# Design review: a minibinder against 15-hydroxyprostaglandin dehydrogenase

The starting design is a 77-residue minibinder modelled with its third helix lying against 15-hydroxyprostaglandin dehydrogenase [NAD(+)] from Aculeata. Every structure and every effect on binding described here comes from computation, with no experiment behind it.

Target sequence, possibly one domain of the protein: MSIEGKIALITGGANGIGFCTARKLLRNGAKAVALLDLGDSGGESAAADLNNEFGKDRAIFIVCDVSKSEQLKESFKKIIDTYESLDILVNIAGIMDDADWEIMVDVNYKGIVQATILGLHTMGRYKGGNGGTIVNMSSVAGLEGIPIAPIYGGTQYAIVGFTQSLKHYHEKTGIRMLTICPGLTTTAMAARFMSSKEHAMDLLDEETAAAAMASMQKQPPEHVATAIIQLIEHGKNGAIFVIENNQPAYAVEVPSYSTLKVPI

Starting binder sequence: SLRERIFNVLRDTAENLGVRELTKEEEKELEKELQEKAGLSKKEAWAAATYYSFVAGGNDPDFSVEQVVDDWLASIR

The predicted pose of the binder on its target:
Amino acid sequence: MSIEGKIALITGGANGIGFCTARKLLRNGAKAVALLDLGDSGGESAAADLNNEFGKDRAIFIVCDVSKSEQLKESFKKIIDTYESLDILVNIAGIMDDADWEIMVDVNYKGIVQATILGLHTMGRYKGGNGGTIVNMSSVAGLEGIPIAPIYGGTQYAIVGFTQSLKHYHEKTGIRMLTICPGLTTTAMAARFMSSKEHAMDLLDEETAAAAMASMQKQPPEHVATAIIQLIEHGKNGAIFVIENNQPAYAVEVPSYSTLKVPI
Amino acid sequence: SLRERIFNVLRDTAENLGVRELTKEEEKELEKELQEKAGLSKKEAWAAATYYSFVAGGNDPDFSVEQVVDDWLASIR
């Protein structure tokens, strides 16, 4: 898919991977990007920075809590009222907090489900749209269990399962369902989790945390954004890209469960 | 202000050691400076030093001490 002339909506777009993705979309010729984030995210400054770099009317910020369905509906309406179309939806909003797990489930899973449904209704050919692309951010923790954040990992697995289920409707929707799975990335979300034991389950011990961290190399959010652009431009419907350890992206497939059988 | 005191300590760390992940010994030294110069508790200084070291270690060309301070303070409110 060519990014040239496209309208993109990015949740979690004010900071981190989301902001880097919005900037790279504009560098690749997107007509405009809409940043969705919380009111205290600095999103007005983020959009201003993009307009300063790329020219006026290239970025807007919309205050939106993705866990609140009415805010998401109003955000999608504003995009259509402003640009008359939507071509690319990138769902990046998320938190990592196993102690505050109910809110995390509402943001990480319910939020992505709500935004995706609105994306399907807005862009889907079966609803009179032109088709498009939806990228849902999961994690390597959605592909393999992680001991440092089991509840977070569950939300990431749910995103993979949801997105993979929707890929089967491409002929009806005209929408590619894509998944990005980053490894350890230097974002405020990750730093917040790493800087306090209060965000982990109380069963997590220092030995387990240290062992998990020893196997992971940090990477900047720009590295993940590069992989997201690659996924949008070149990913086949249902593609899952992994971007980890500051290395080039690679694709994976979820195995059919019957190939994994073992004797009882 | 508290923000300014934290910023000054972290800025000095970045200038003296470069922007990179800190060693364990360097983290302990930063913790002491945050306690002495910024007035953070022992728990707060550990959290701030850990937060800083994690972000600084990411090789982010857009790294900013101001952003780290603002993000960390927001994370503990």

On helix 3, the binder's Phe54 rests against target Leu184, Thr186, Ala190, Ala191, Met194 and Lys218, while its Trp46, Thr50 and Tyr51 gather around target Ser195. Salt bridges join binder Glu21, Lys43 and Asp62 to target Lys218, Glu198 and Arg23, respectively. Binder Asp60 meets target Pro220, and binder Ser75, on helix 4, meets target Arg192.

Each round applies substitutions to the running best, initially this design, and is judged against it.

## Round 1: F54V

Valine replaces binder Phe54, whose ring lies among target Leu184, Ala190, Met194 and their neighbours. The result is a predicted loss, and the variant cannot be placed reliably on the target. A short, branched side chain probably leaves much of this largely nonpolar patch uncovered.

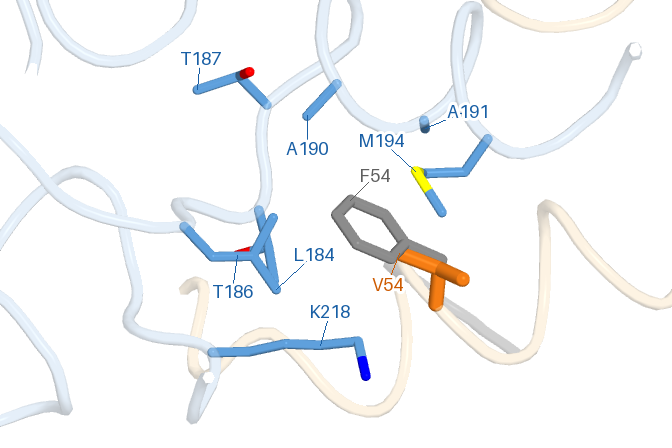
F54V laid onto the earlier pose, with the old side chain gray, the new one orange, and target residues including Leu184, Ala190 and Met194 blue. These views use one predicted model apiece and draw its polar contacts as dashes; a bond that most other predictions lack is treated as absent in the text.

## Round 2: Y51V

Binder Tyr51, which lies against Ala191, Arg192 and Ser195 on a target helix, becomes valine. This variant is inferior by the score. Its position on the target is uncertain, but valine plausibly lacks the reach and flat face that let a ring span those residues.

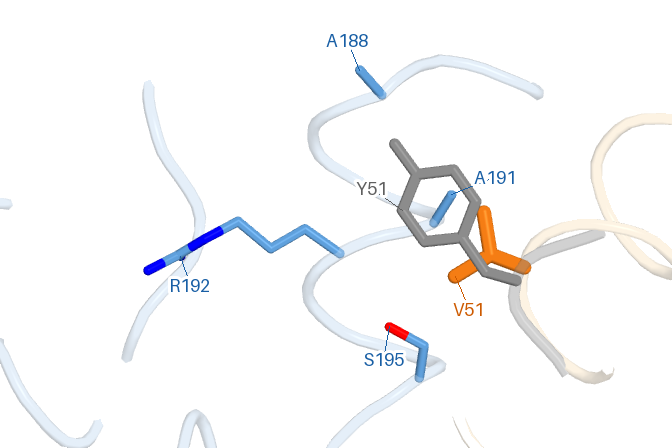
Y51V laid onto the earlier pose, beside target Ala188, Ala191, Arg192 and Ser195.

## Round 3: F54V/D60S

Valine again replaces binder Phe54 at the patch around target Met194, while serine replaces Asp60, a loop residue touching target Pro220. Together they bring a predicted loss, with no dependable binding arrangement. F54V is unfavourable alone, so the effect of D60S remains unknown.

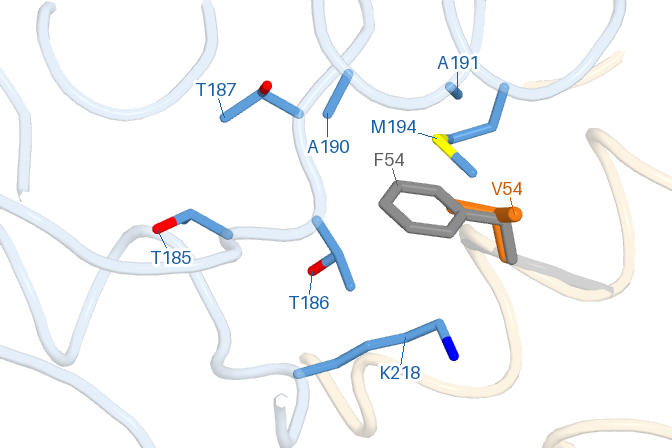
F54V from the paired variant, overlaid on the earlier pose near target Thr186, Ala190, Met194 and Lys218.

## Round 4: G58L

Leucine takes the place of binder Gly58, a helix 3 residue that grazes target Thr186, Lys218, Gln219 and Pro220. The starting design remains superior by the score. The variant has no well-defined placement, perhaps because the chains approach too closely here to admit a bulky side chain.

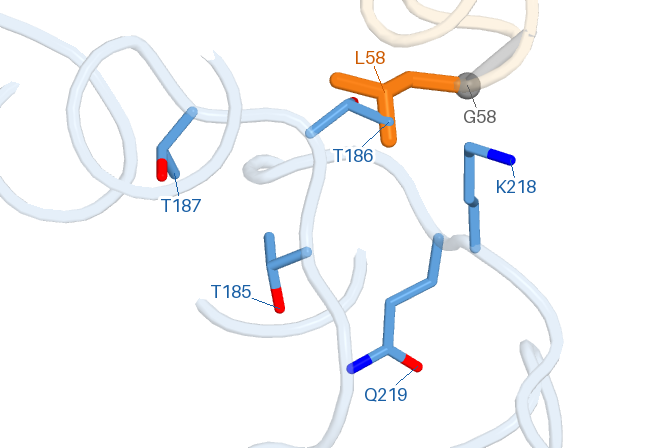
G58L superimposed on the earlier pose, near target Thr186, Lys218 and Gln219.

## Round 5: Y51E

Glutamate is substituted for binder Tyr51, opposite target Ala191, Arg192 and Ser195. A predicted loss follows, and the modelling settles on no trustworthy complex. Although glutamate could in principle pair with the arginine, charge appears to be a poor replacement for the ring's packing surface.

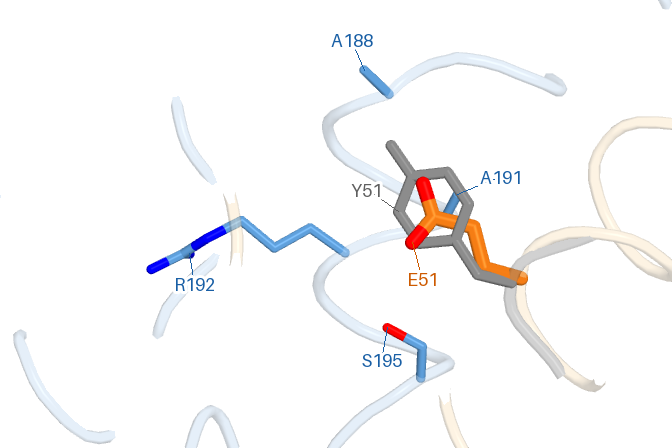
Y51E laid onto the earlier pose, facing target Ala188, Ala191, Arg192 and Ser195.

## Round 6: Y51W

The same binder tyrosine, over target Ala191, Arg192 and Ser195, now becomes tryptophan. The predicted gain is large, and Y51W enters the running best. Trp51 keeps those contacts and adds target Ala188, one helical turn along. An aromatic ring without tyrosine's hydroxyl may sit more comfortably on the alanine methyl groups and the nonpolar stem of the arginine.

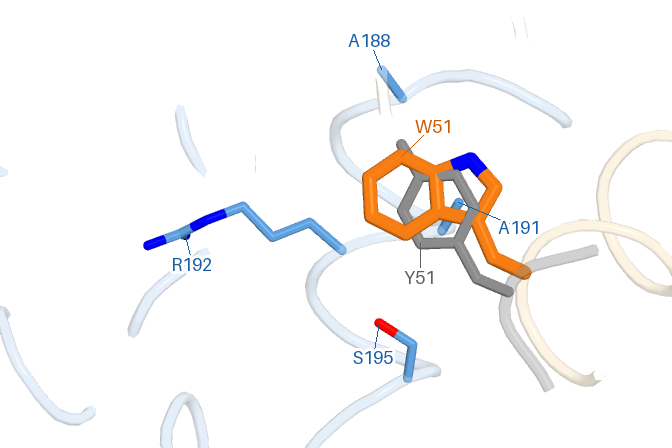
Y51W against target Ala188, Ala191, Arg192 and Ser195.

## Round 7: Q67F

Phenylalanine replaces Gln67 on binder helix 4, a residue with no persistent target contact. By the score the variant is far inferior, and it cannot be positioned with confidence. The contacts do not explain this, though a disturbance of the binder's own helix packing is one possibility.

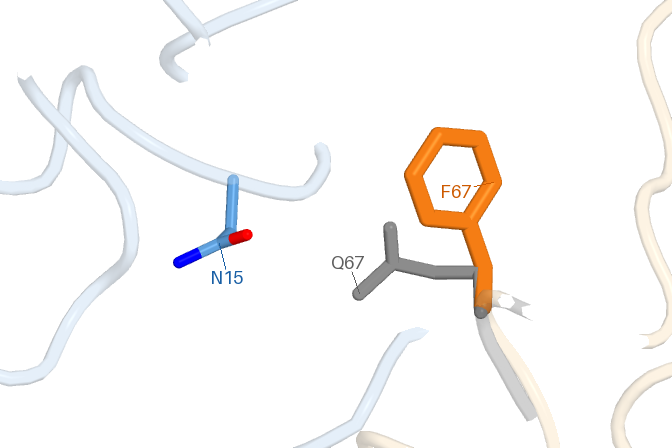
Q67F overlaid on the earlier pose, with target Asn15.

## Round 8: A47S

Ala47 on binder helix 3, which only brushes target Ser195, becomes serine. This is a predicted gain, so the running best now carries A47S/Y51W. Ser47 forms a hydrogen bond to the backbone of target Ser195. The added hydroxyl probably turns a marginal contact into a specific one while needing little extra room.

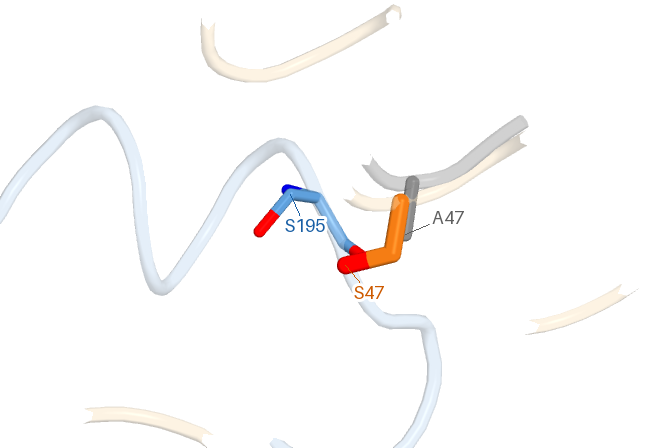
A47S next to target Ser195.

## Round 9: S47A/R77V

Binder Ser47, hydrogen-bonded to target Ser195, returns to alanine, and the terminal Arg77, which has no lasting target contact, becomes valine. The pair is inferior by the score and is set aside. Ala47 touches target Ser195 but has no hydroxyl to offer, and Val77 gains no steady partner. Given round 8, the missing hydrogen bond is the likely cause, although R77V is not tested alone.

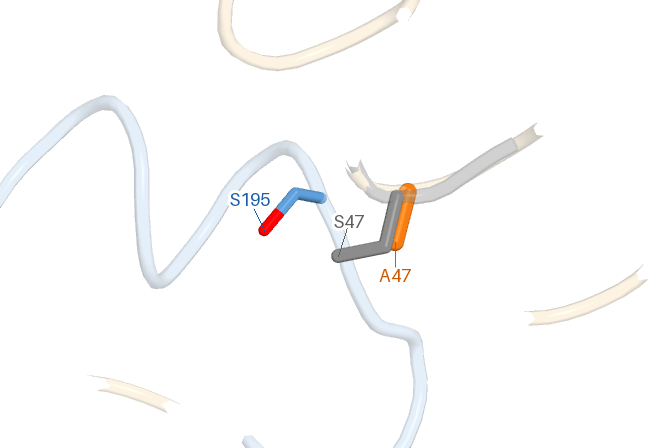
S47A beside target Ser195.

## Round 10: D62Y

Tyrosine replaces binder Asp62, a loop residue that forms a salt bridge with target Arg23 while sitting near the like-charged Glu222. The substitution yields a predicted loss. Tyr62 lies against both target residues, and binder Trp46 picks up target Lys197. The salt bridge seems to be worth more than the new packing and the relief of repulsion combined.

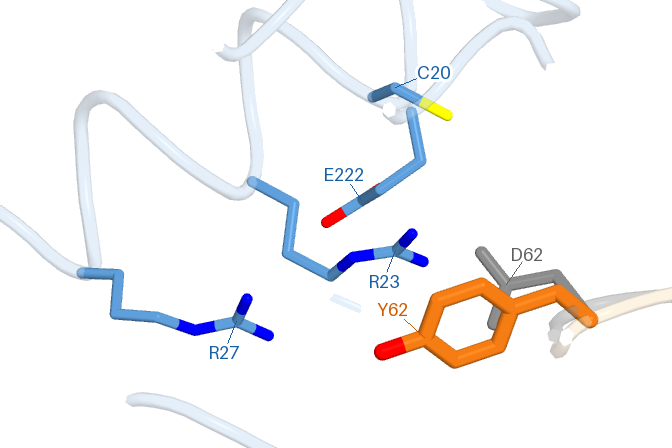
D62Y among target Cys20, Arg23, Arg27 and Glu222.

## Round 11: W51F/V65I

Binder Trp51, covering target Ala188, Ala191, Arg192 and Ser195, becomes phenylalanine, while Val65 on helix 4, with no regular target partner, becomes isoleucine. The score is essentially unchanged, and the running best stands. Phe51 covers the same residues, Ile65 stays out of the interface, and binder Phe54 adds target Thr185. The smaller ring appears sufficient, unless the two substitutions offset each other.

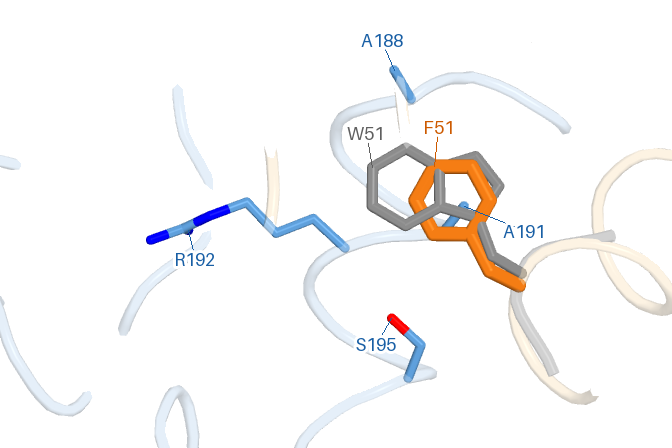
W51F from the paired variant, with target Ala188, Ala191, Arg192 and Ser195.

## Round 12: W46Q/W51L

Glutamine replaces binder Trp46, which rests on target Ser195 and Ser196, and leucine replaces Trp51 over the target helix from Ala188 to Ser195. A large predicted loss results, leaving no credible model of the complex. Removing both rings probably strips too much packing surface from helix 3, but neither substitution can be blamed individually.

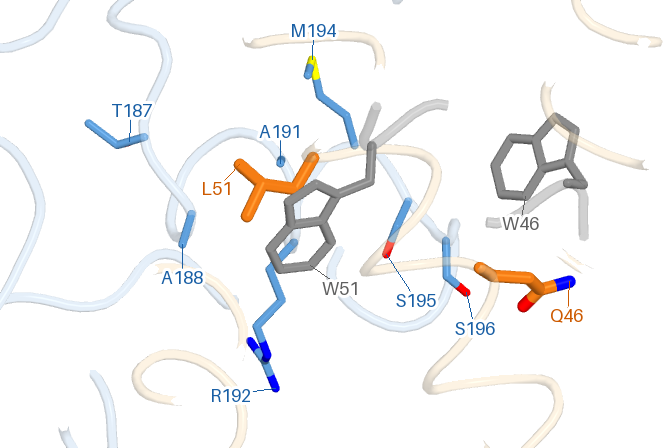
W46Q/W51L near target residues including Ala188, Arg192, Ser195 and Ser196.

## Round 13: W51F

Phenylalanine alone now replaces binder Trp51 over target Ala188, Ala191, Arg192 and Ser195. The variant comes out about level by the score, so tryptophan stays. Those contacts persist, and binder Phe54 again reaches target Thr185. Since phenylalanine matches tryptophan, the advantage over tyrosine probably owes less to ring size than to losing the hydroxyl and meeting target Ala188.

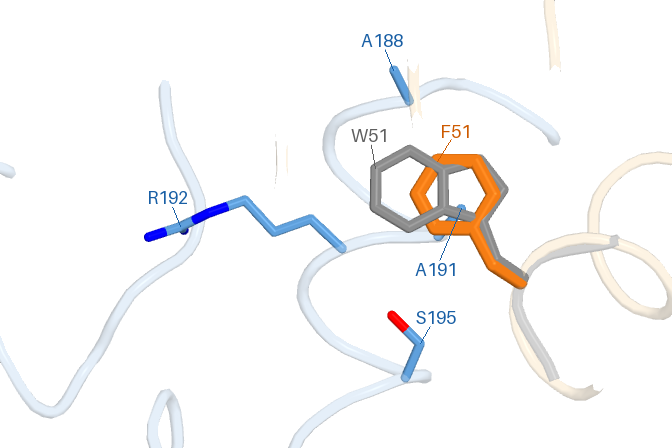
W51F alone, opposite target Ala188, Ala191, Arg192 and Ser195.

## Round 14: W51F/V55M

The same exchange of binder Trp51 is joined by methionine in place of Val55, a helix 3 residue in only glancing contact with target Thr186 and Ala191. This combination is superior by the score, and both substitutions pass into the running best. Met55 settles against target Thr186, Thr187 and Ala191, while Phe51 retains the tryptophan's partners and Phe54 adds target Thr185. Because W51F alone is neutral, the gain points to methionine, whose long, flexible side chain likely fills space that valine cannot reach.

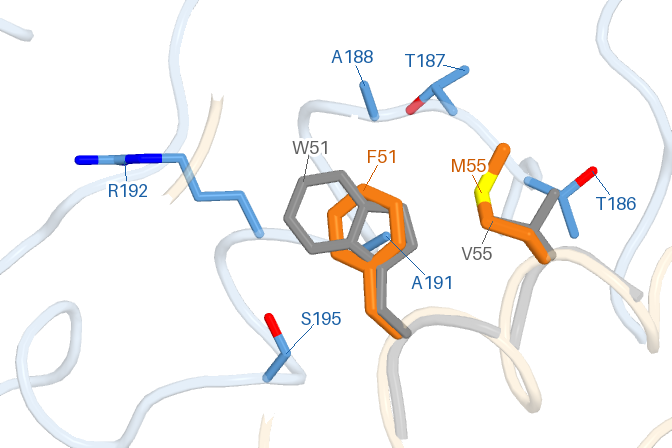
W51F/V55M against target Thr186, Thr187, Ala188, Ala191, Arg192 and Ser195.

## Round 15: M55A

Binder Met55, lying against target Thr186, Thr187 and Ala191, is shortened to alanine. The predicted loss is large, and methionine is retained. Ala55 merely skims target Thr186; in addition, binder Phe51 loses target Ala188 and binder Phe54 loses target Thr185. Methionine therefore seems both to supply its own packing and to help seat the neighbouring rings.

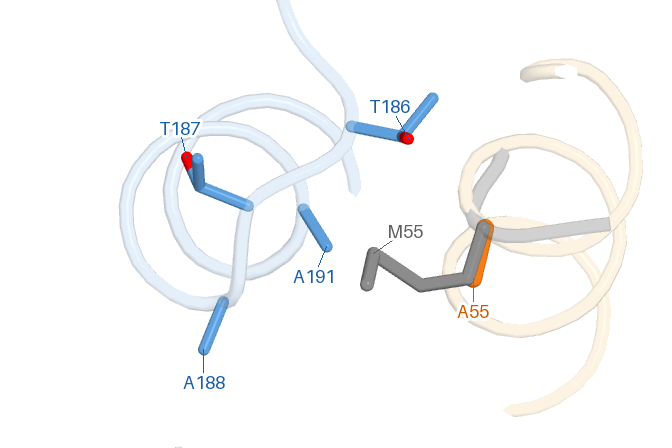
M55A beside target Thr186, Thr187, Ala188 and Ala191.

## The final design: A47S/Y51F/V55M

The best design overall comes from round 14. It is far superior to the start by the score, and its interface is predicted with confidence. It keeps the original salt bridges and also brings binder Asp71 against target Ala188.

Final binder sequence: SLRERIFNVLRDTAENLGVRELTKEEEKELEKELQEKAGLSKKEAWSAATFYSFMAGGNDPDFSVEQVVDDWLASIR

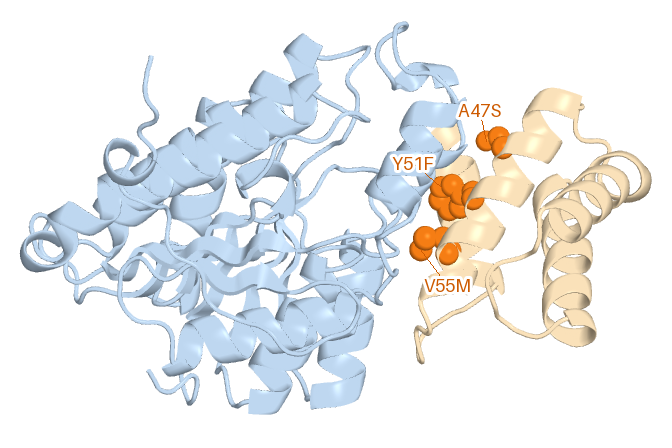
The whole final complex, with the target pale blue, the binder pale orange, and the side chains changed by A47S/Y51F/V55M as orange spheres.

## What this target wants from a binder

The predictions favour a hydrophobic cluster on binder helix 3, facing the target stretch from Leu184 to Ser195. It consists of phenylalanine at position 54, phenylalanine or tryptophan at 51, and a long side chain at 55, where methionine is tested only alongside Phe51. Beside it, they favour serine at 47 for its hydrogen bond to the target backbone, and aspartate at 62 for its salt bridge to target Arg23. Binder Glu21, Lys43 and Trp46 also make modelled contacts, though their individual worth is untested.

The predictions argue against valine at binder positions 51 or 54, glutamate at 51, alanine at 55, leucine in place of Gly58 and tyrosine in place of Asp62. They also disfavour phenylalanine at 67, so a position without steady target contact is not necessarily free to change.